Editing a minibinder against Psychrilyobacter corrinoid adenosyltransferase

Target sequence: MLKINYMIEAKGVIDELNCHLGKAAAMAKIDLPEVVEEVIEIQKNNFLVSYSLNNKTKITSKNISFLENKEKKYKEIVGKFDGFILQGGSLLGAEIHIARAVNRRLFRQVTYCSATGIHVDGVIFDYLNKLSNYLFILSKYINHRLGVEEIKVYGEQ

Starting binder: MDPKNLLDALKKRYNAMDSPEMVDDLMEFIEFIRDTAKENKDSPLYGEFKEVYRHALALLTDFYDKYDDWFESQ

A model of the two together, with the target as the first chain:
Amino acid sequence: MLKINYMIEAKGVIDELNCHLGKAAAMAKIDLPEVVEEVIEIQKNNFLVSYSLNNKTKITSKNISFLENKEKKYKEIVGKFDGFILQGGSLLGAEIHIARAVNRRLFRQVTYCSATGIHVDGVIFDYLNKLSNYLFILSKYINHRLGVEEIKVYGEQ
Amino acid sequence: MDPKNLLDALKKRYNAMDSPEMVDDLMEFIEFIRDTAKENKDSPLYGEFKEVYRHALALLTDFYDKYDDWFESQ
Repeated sequence: MLKINYMIEAKGVIDELNCHLGKAAAMAKIDLPEVVEEVIEIQKNNFLVSYSLNNKTKITSKNISFLENKEKKYKEIVGKFDGFILQGGSLLGAEIHIARAVNRRLFRQVTYCSATGIHVDGVIFDYLNKLSNYLFILSKYINHRLGVEEIKVYGEQ
Repeated sequence: MDPKNLLDALKKRYNAMDSPEMVDDLMEFIEFIRDTAKENKDSPLYGEFKEVYRHALALLTDFYDKYDDWFESQ
């Protein structure tokens, strides 16, 4: 009974994450259409994460490579780490920051889910970590493309 | 929640973390390990929880070393 509740909570947070990504995709159709398809692809991958909890694992290295390739491309454009930023910028960038915060909570819920003895393959943890990295860089890319400066905290201007 | 299963899950999460841009995720994770370790301080596995905590702190130190200018400017 207790372990099923952790799985239900994790699946609920996945749904919440996809709601935010769905809103981001809708905003992107107007603000930055080039990112719409990858955001929708991530929503589809997140359904596979939900299915993979206590079930056959549907996430593979291909889903992770998709994120890695996009992250690498965007890092080349926005550059390397230059300090902590306030989560914000454009409305679309801010929505992606919200999605990233929900992914962090999902990471915690999946950890609890696994701790109850529910099968969660290590690749699920790898995917959620890479998704967090990707969403951070995507938010910076979005703000860069929309010409919106991010506010820095204890870092270089 | 079984301490062994929790410890194994924490190790899976630790093994997944690899990026300096994720200092906020790592700090949240360090707090999560600390909280779960406190909840299991009477467990014979408490020492292993503390080892995961130390390893996560070492990873944070490694992030700092790679980006010294950032942390020195705080």

All structures and outcomes described here are computed predictions, and none is an experimental measurement.

1. Swap in K38->E and the binder is predicted to bind more weakly than the reference, the best design so far (here the starting one). K38, on binder helix 2, has no consistent contact with the target, yet reversing its charge leaves the binder without a reliable placement. The contacts offer no explanation.

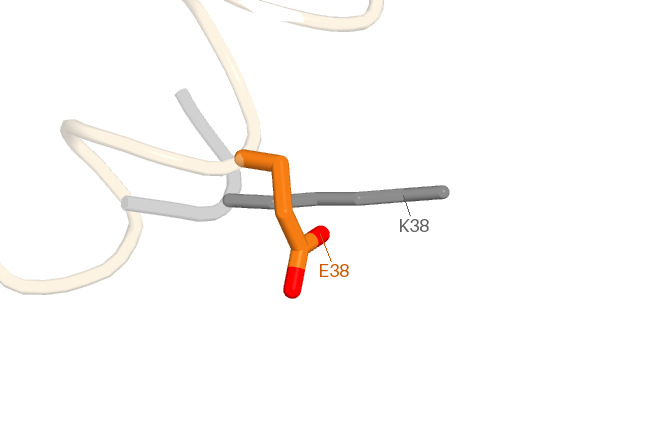
K38->E, with no target residue near enough to draw; in the close-ups the old side chain is gray, the new one orange and target residues blue. Only one of the repeated predictions is pictured each time, with dashes for its possible hydrogen bonds; the text goes by what most predictions agree on, which may be fewer bonds.

2. Q74->R: predicted binding deteriorates versus the reference. Q74 is the binder's C-terminal residue and makes no lasting contact with the target. With arginine there, the complex cannot be modelled with confidence, and no lost contact at this position accounts for that.

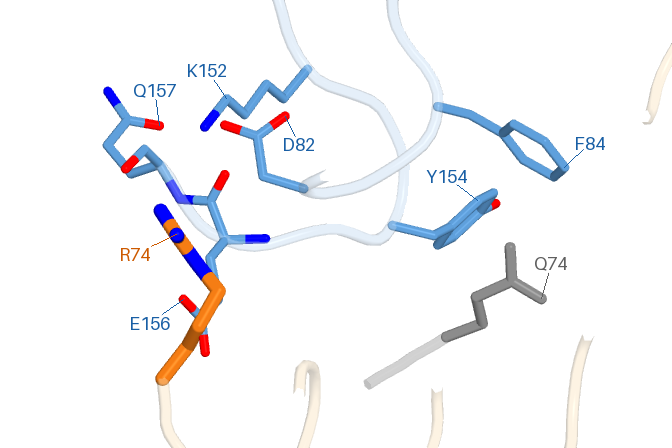
Q74->R laid onto the earlier pose, with target residues including D82, F84 and K152.

3. According to the structural model, L6->I/F32->I decreases binding. In the reference, L6 on helix 1 rests against target A115, and F32 on helix 2 lies across target R108, T111 and Y112. The variant has no dependable pose. Isoleucine may cover less surface than the aromatic ring, and its β-branch is less comfortable in a helix, but either edit could be responsible.

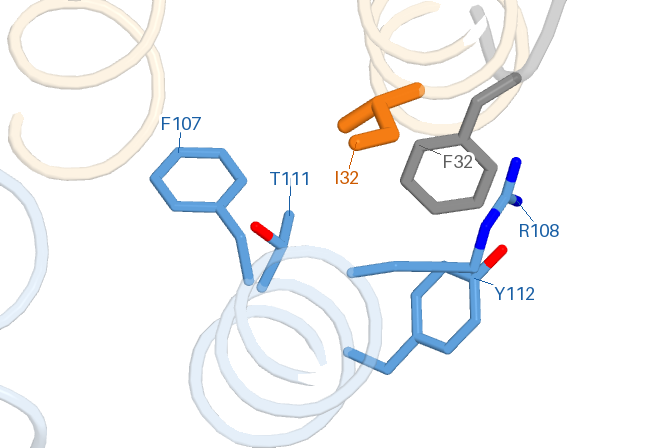
F32->I with target F107, R108, T111 and Y112.

4. With A9->R/M17->F, we get a weaker predicted binder. A9 on helix 1 fits against target T111, S114 and A115, while M17, in the following loop, only grazes target N129. No convincing pose emerges. I suspect arginine is too large for the space alanine occupies, though the phenylalanine may also contribute.

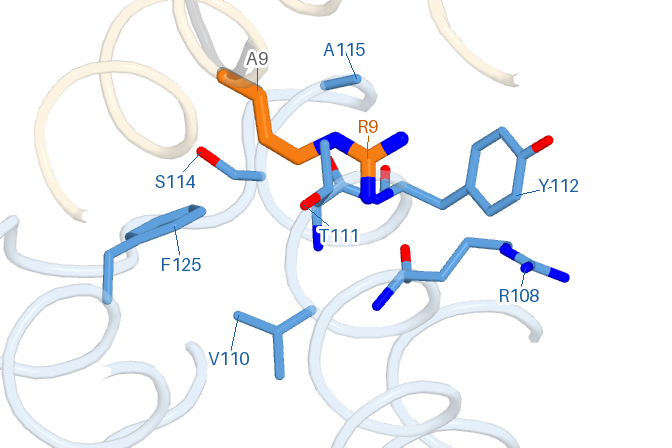
A9->R laid onto the earlier pose, with target residues including T111, S114 and A115.

5. M22->H/D25->Y: modelled binding falls below the reference. Both positions are on helix 2, where M22 packs against target N133 and F136, and D25 forms salt bridges with target R100 and R104 and a hydrogen bond to S132. The variant's placement is uncertain. Rigid rings replace a flexible side chain and a small acid, and their effects cannot be separated.

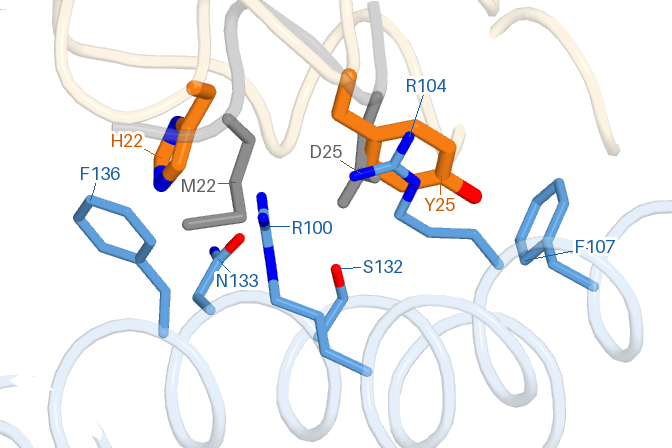
M22->H/D25->Y with target R100, R104, F107, S132, N133 and F136.

6. The model has D25->H increasing binding by a large margin. The aspartate's links to target R100, R104 and S132 go, the pose shifts, and histidine lies against target R104, F107 and R108. Binder N5 reaches target G117, K12 reaches G122 and R13 hydrogen-bonds to T111, while M1 leaves Y6, Y112 and A115. An imidazole can stack with arginines and aromatic rings, but the gain may owe as much to the reseated binder as to histidine itself. This variant becomes the reference.

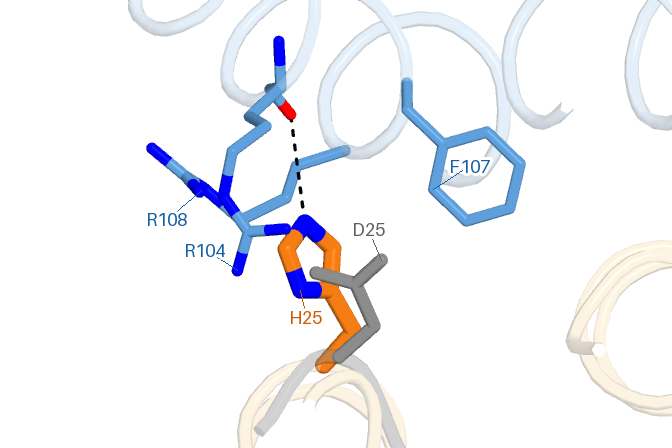
D25->H, with the old binder laid onto the new pose, beside target R104, F107 and R108.

7. Put in K12->S/D18->R and the binder is expected to be much weaker. K12 on helix 1 hydrogen-bonds to the backbone of target V120 and lies along G122 and F125. D18, in the loop, hydrogen-bonds to target N129 and N133 and pairs with K130. The model finds no reliable pose. Serine probably lacks the lysine's reach, and arginine would put positive charge near K130, so either edit could do the damage.

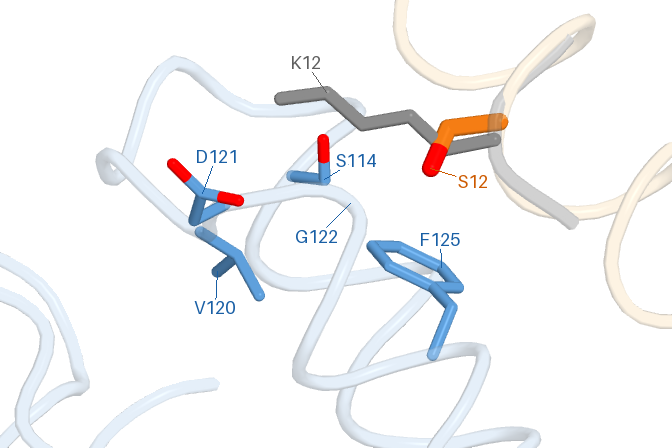
K12->S laid onto the earlier pose, with target residues including V120, G122 and F125.

8. A16->H: predicted binding declines relative to the reference. A16 on helix 1 nestles against target F107 and F125, and its backbone hydrogen-bonds to N129. Histidine keeps the backbone bond and F125, and adds contact with G122 and a hydrogen bond to D126, but loses F107. Binder M1 picks up target A115, while K12 loses G122, R13 loses F125 and D18 loses its bond to N129. The larger side chain seems to gain its contacts at its neighbours' expense.

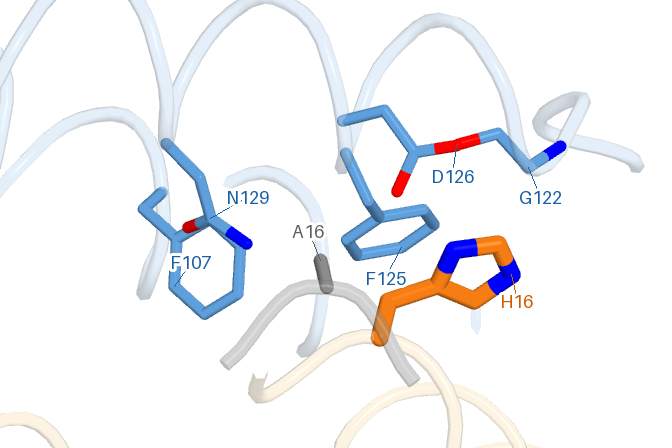
A16->H with target F107, G122, F125, D126 and N129.

9. In the model, M1->V/K12->H sharply decreases binding. The binder's N-terminal methionine touches target T116 in the reference, and K12 extends past F125 and G122 to the V120 backbone. The variant cannot be placed confidently. Histidine, like serine, would lack lysine's long chain and terminal amine, which suggests K12 matters, although neither replacement is made alone.

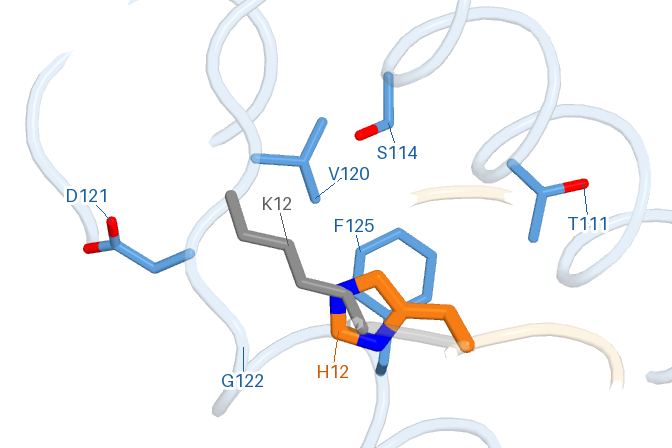
K12->H with target residues including S114, V120, G122 and F125.

10. Substitute E28->D/F29->I and the predicted binder is far weaker. On helix 2, E28 lies against target R108 and Y112 and hydrogen-bonds to the tyrosine, while F29 covers target T111, Y112 and A115. No trustworthy pose results. The edits preserve charge and hydrophobicity but shorten both side chains, so reach and shape may count here, at one position or both.

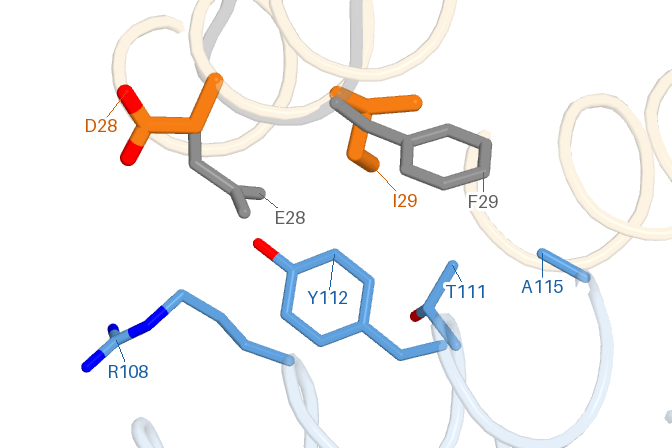
E28->D/F29->I laid onto the earlier pose, with target R108, T111, Y112 and A115.

11. D8->I/M22->V: computed binding drops steeply versus the reference. D8 on helix 1 only brushes target S114, whereas M22 now packs against target F107 and N129. The variant's pose is unresolved. A short, branched valine may fail to reach F107, but putting isoleucine at a largely exposed position could also be costly.

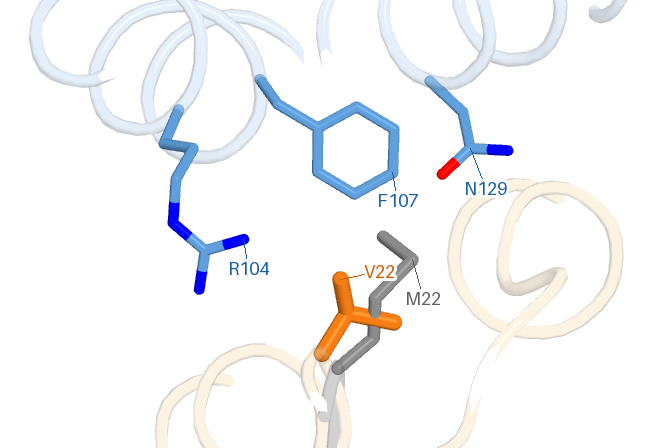
M22->V laid onto the earlier pose, with target R104, F107 and N129.

12. According to the prediction, R13->M greatly increases binding. Arginine on helix 1 lies against target F107, T111 and F125 and hydrogen-bonds to T111. Methionine gives up that bond and keeps the same packing partners. Meanwhile, binder H25 gains a hydrogen bond to target R108, and E28 gains a salt bridge to it. The likely reason is that methionine fills this mostly nonpolar patch without burying a charge or bringing one near R108. The edit is carried into the new reference.

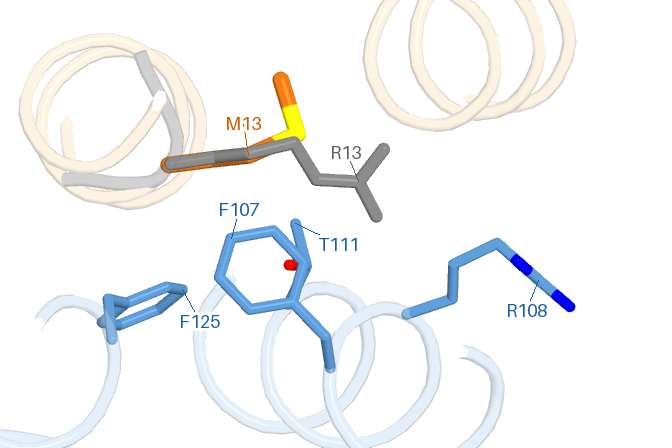
R13->M with target F107, R108, T111 and F125.

13. Swap in S19->D/M22->N and the modelled binder is much weaker. Loop residue S19 has no stable target contact, and M22 packs against target F107 and N129. The pose shifts, and D19 pairs with target K75 and touches N133 but sits near the like-charged E71. N22 hydrogen-bonds to target R100, S132 and N133 and meets F136. Helix 1 moves too, with A9 gaining target T111 and A16 losing F107. The new polar contacts apparently do not make up for the packing lost at F107.

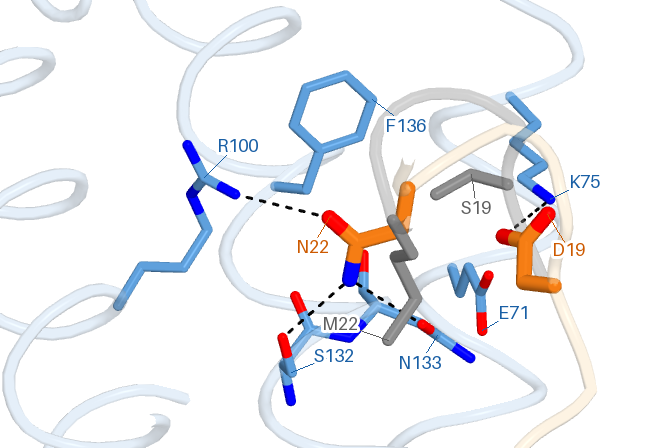
S19->D/M22->N, with the old binder laid onto the new pose, beside target E71, K75, R100, S132, N133 and F136.

14. M22->N alone: predicted binding deteriorates greatly versus the reference. Asparagine hydrogen-bonds to target N129 but gives up methionine's contact with F107, and the pose again shifts. Binder F29 trades target A115 for R108, and Q74 leaves F84. This edit is therefore enough to cause a large loss without S19->D. Together with the histidine and valine variants, it suggests that position 22 needs a long, flexible, nonpolar side chain.

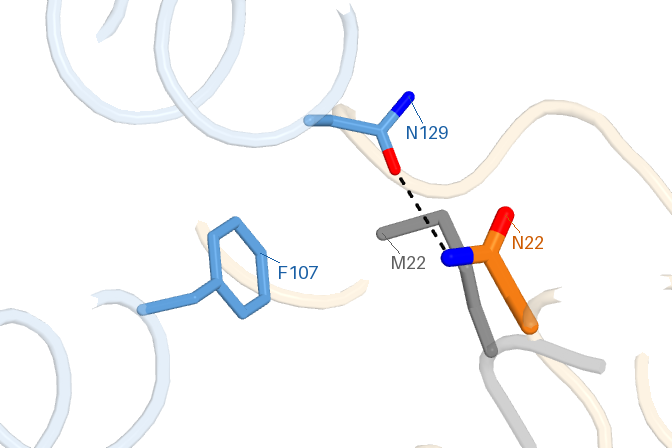
M22->N with target F107 and N129.

15. According to the structural model, L6->M leaves binding about the same. Leucine rests on target A115, and methionine only skims it. Loosening this helix 1 contact at so little cost suggests it is peripheral, though that does not tell us how isoleucine alone would fare. The reference keeps L6.

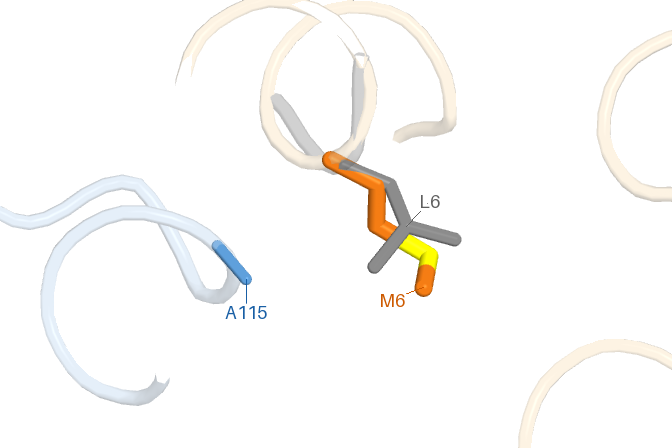
L6->M with target A115.

16. Introduce D24->K and the binder is predicted to be far weaker. D24 on helix 2 forms a salt bridge with target R104, whereas lysine finds no steady partner. Binder H25 also loses its hydrogen bond to target R108, and Q74 comes away from F84. Beyond breaking the bridge, the edit puts positive charge near the target's arginines, which probably disfavors this stretch of the helix docking there.

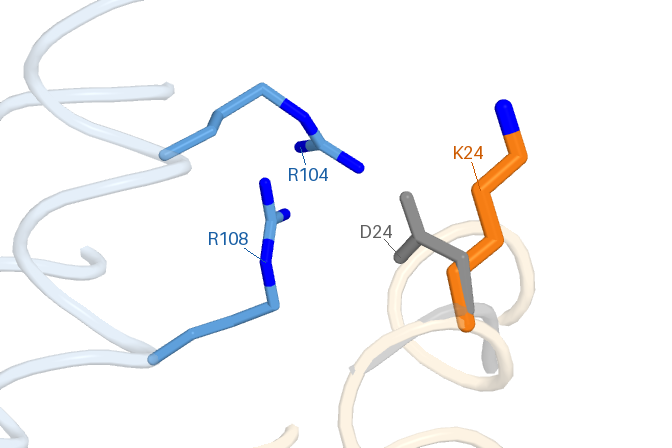
D24->K with target R104 and R108.

17. S19->D/H25->D: predicted binding improves over the reference. Histidine's contacts with target R104, F107 and R108 give way to an aspartate that forms salt bridges with both arginines and packs against R108. Position 19 goes from no steady contact to just grazing target R100. Binder E21 and D24 lose their salt bridges to R100 and R104 respectively, and M22 loses N129. D25 is the starting residue, but it now pairs with R104 and R108 instead of R100 and R104, so its value plausibly depends on the pose and on surroundings that now include M13. Neither edit is isolated here, and both are carried forward.

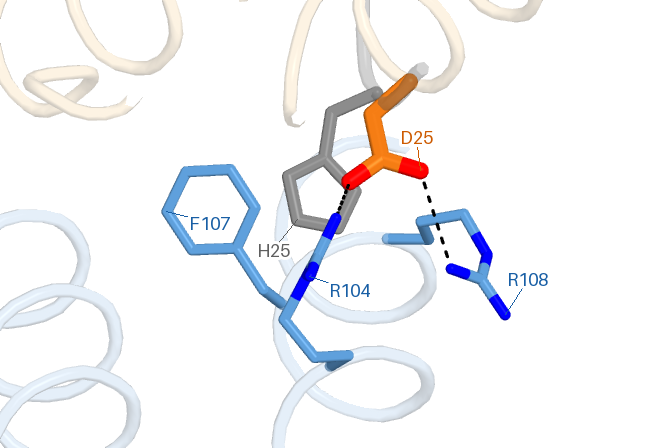
H25->D with target R104, F107 and R108.

That variant is the best overall, with a confidently modelled interface and predicted binding far better than at the start. Since position 25 returns to aspartate, its net edits are R13->M/S19->D.

Final binder: MDPKNLLDALKKMYNAMDDPEMVDDLMEFIEFIRDTAKENKDSPLYGEFKEVYRHALALLTDFYDKYDDWFESQ

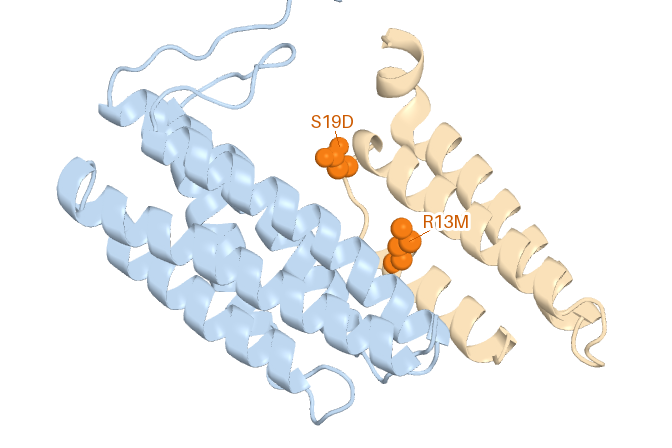
The final complex, with the target pale blue, the binder pale orange and side chains that differ from the start as orange spheres.

The predictions favor a binder that covers target F107, T111 and F125 with nonpolar side chains. Methionine at binder position 13 has the clearest support, with a small alanine at 16 and a methionine at 22 that, like M17, reaches F107. Beside this patch, A9 fits against target S114 and A115, F29 covers T111, Y112 and A115, and F32 meets Y112. Small at 9 and aromatic at 29 and 32 look preferable, although those positions change only in paired edits.

Around the nonpolar centre, the model favors acids facing the target's arginines, with binder D25 pairing with R104 and R108, and E28 with R108. Histidine also serves at 25, so the best choice there depends on context. The long K12 reaches target S114 and the V120 backbone, and D18 hydrogen-bonds to N129 and N133, again with only paired edits to show their importance. Position 6 tolerates either leucine or methionine.

The predictions argue against positive charge at binder positions 13 and 24, bulk at 16, and a short polar residue at 22, even when it brings new hydrogen bonds. Positions without steady target contacts also deserve care, since edits at 38 and 74 lower predicted binding to the starting design's target site for reasons the contacts do not reveal.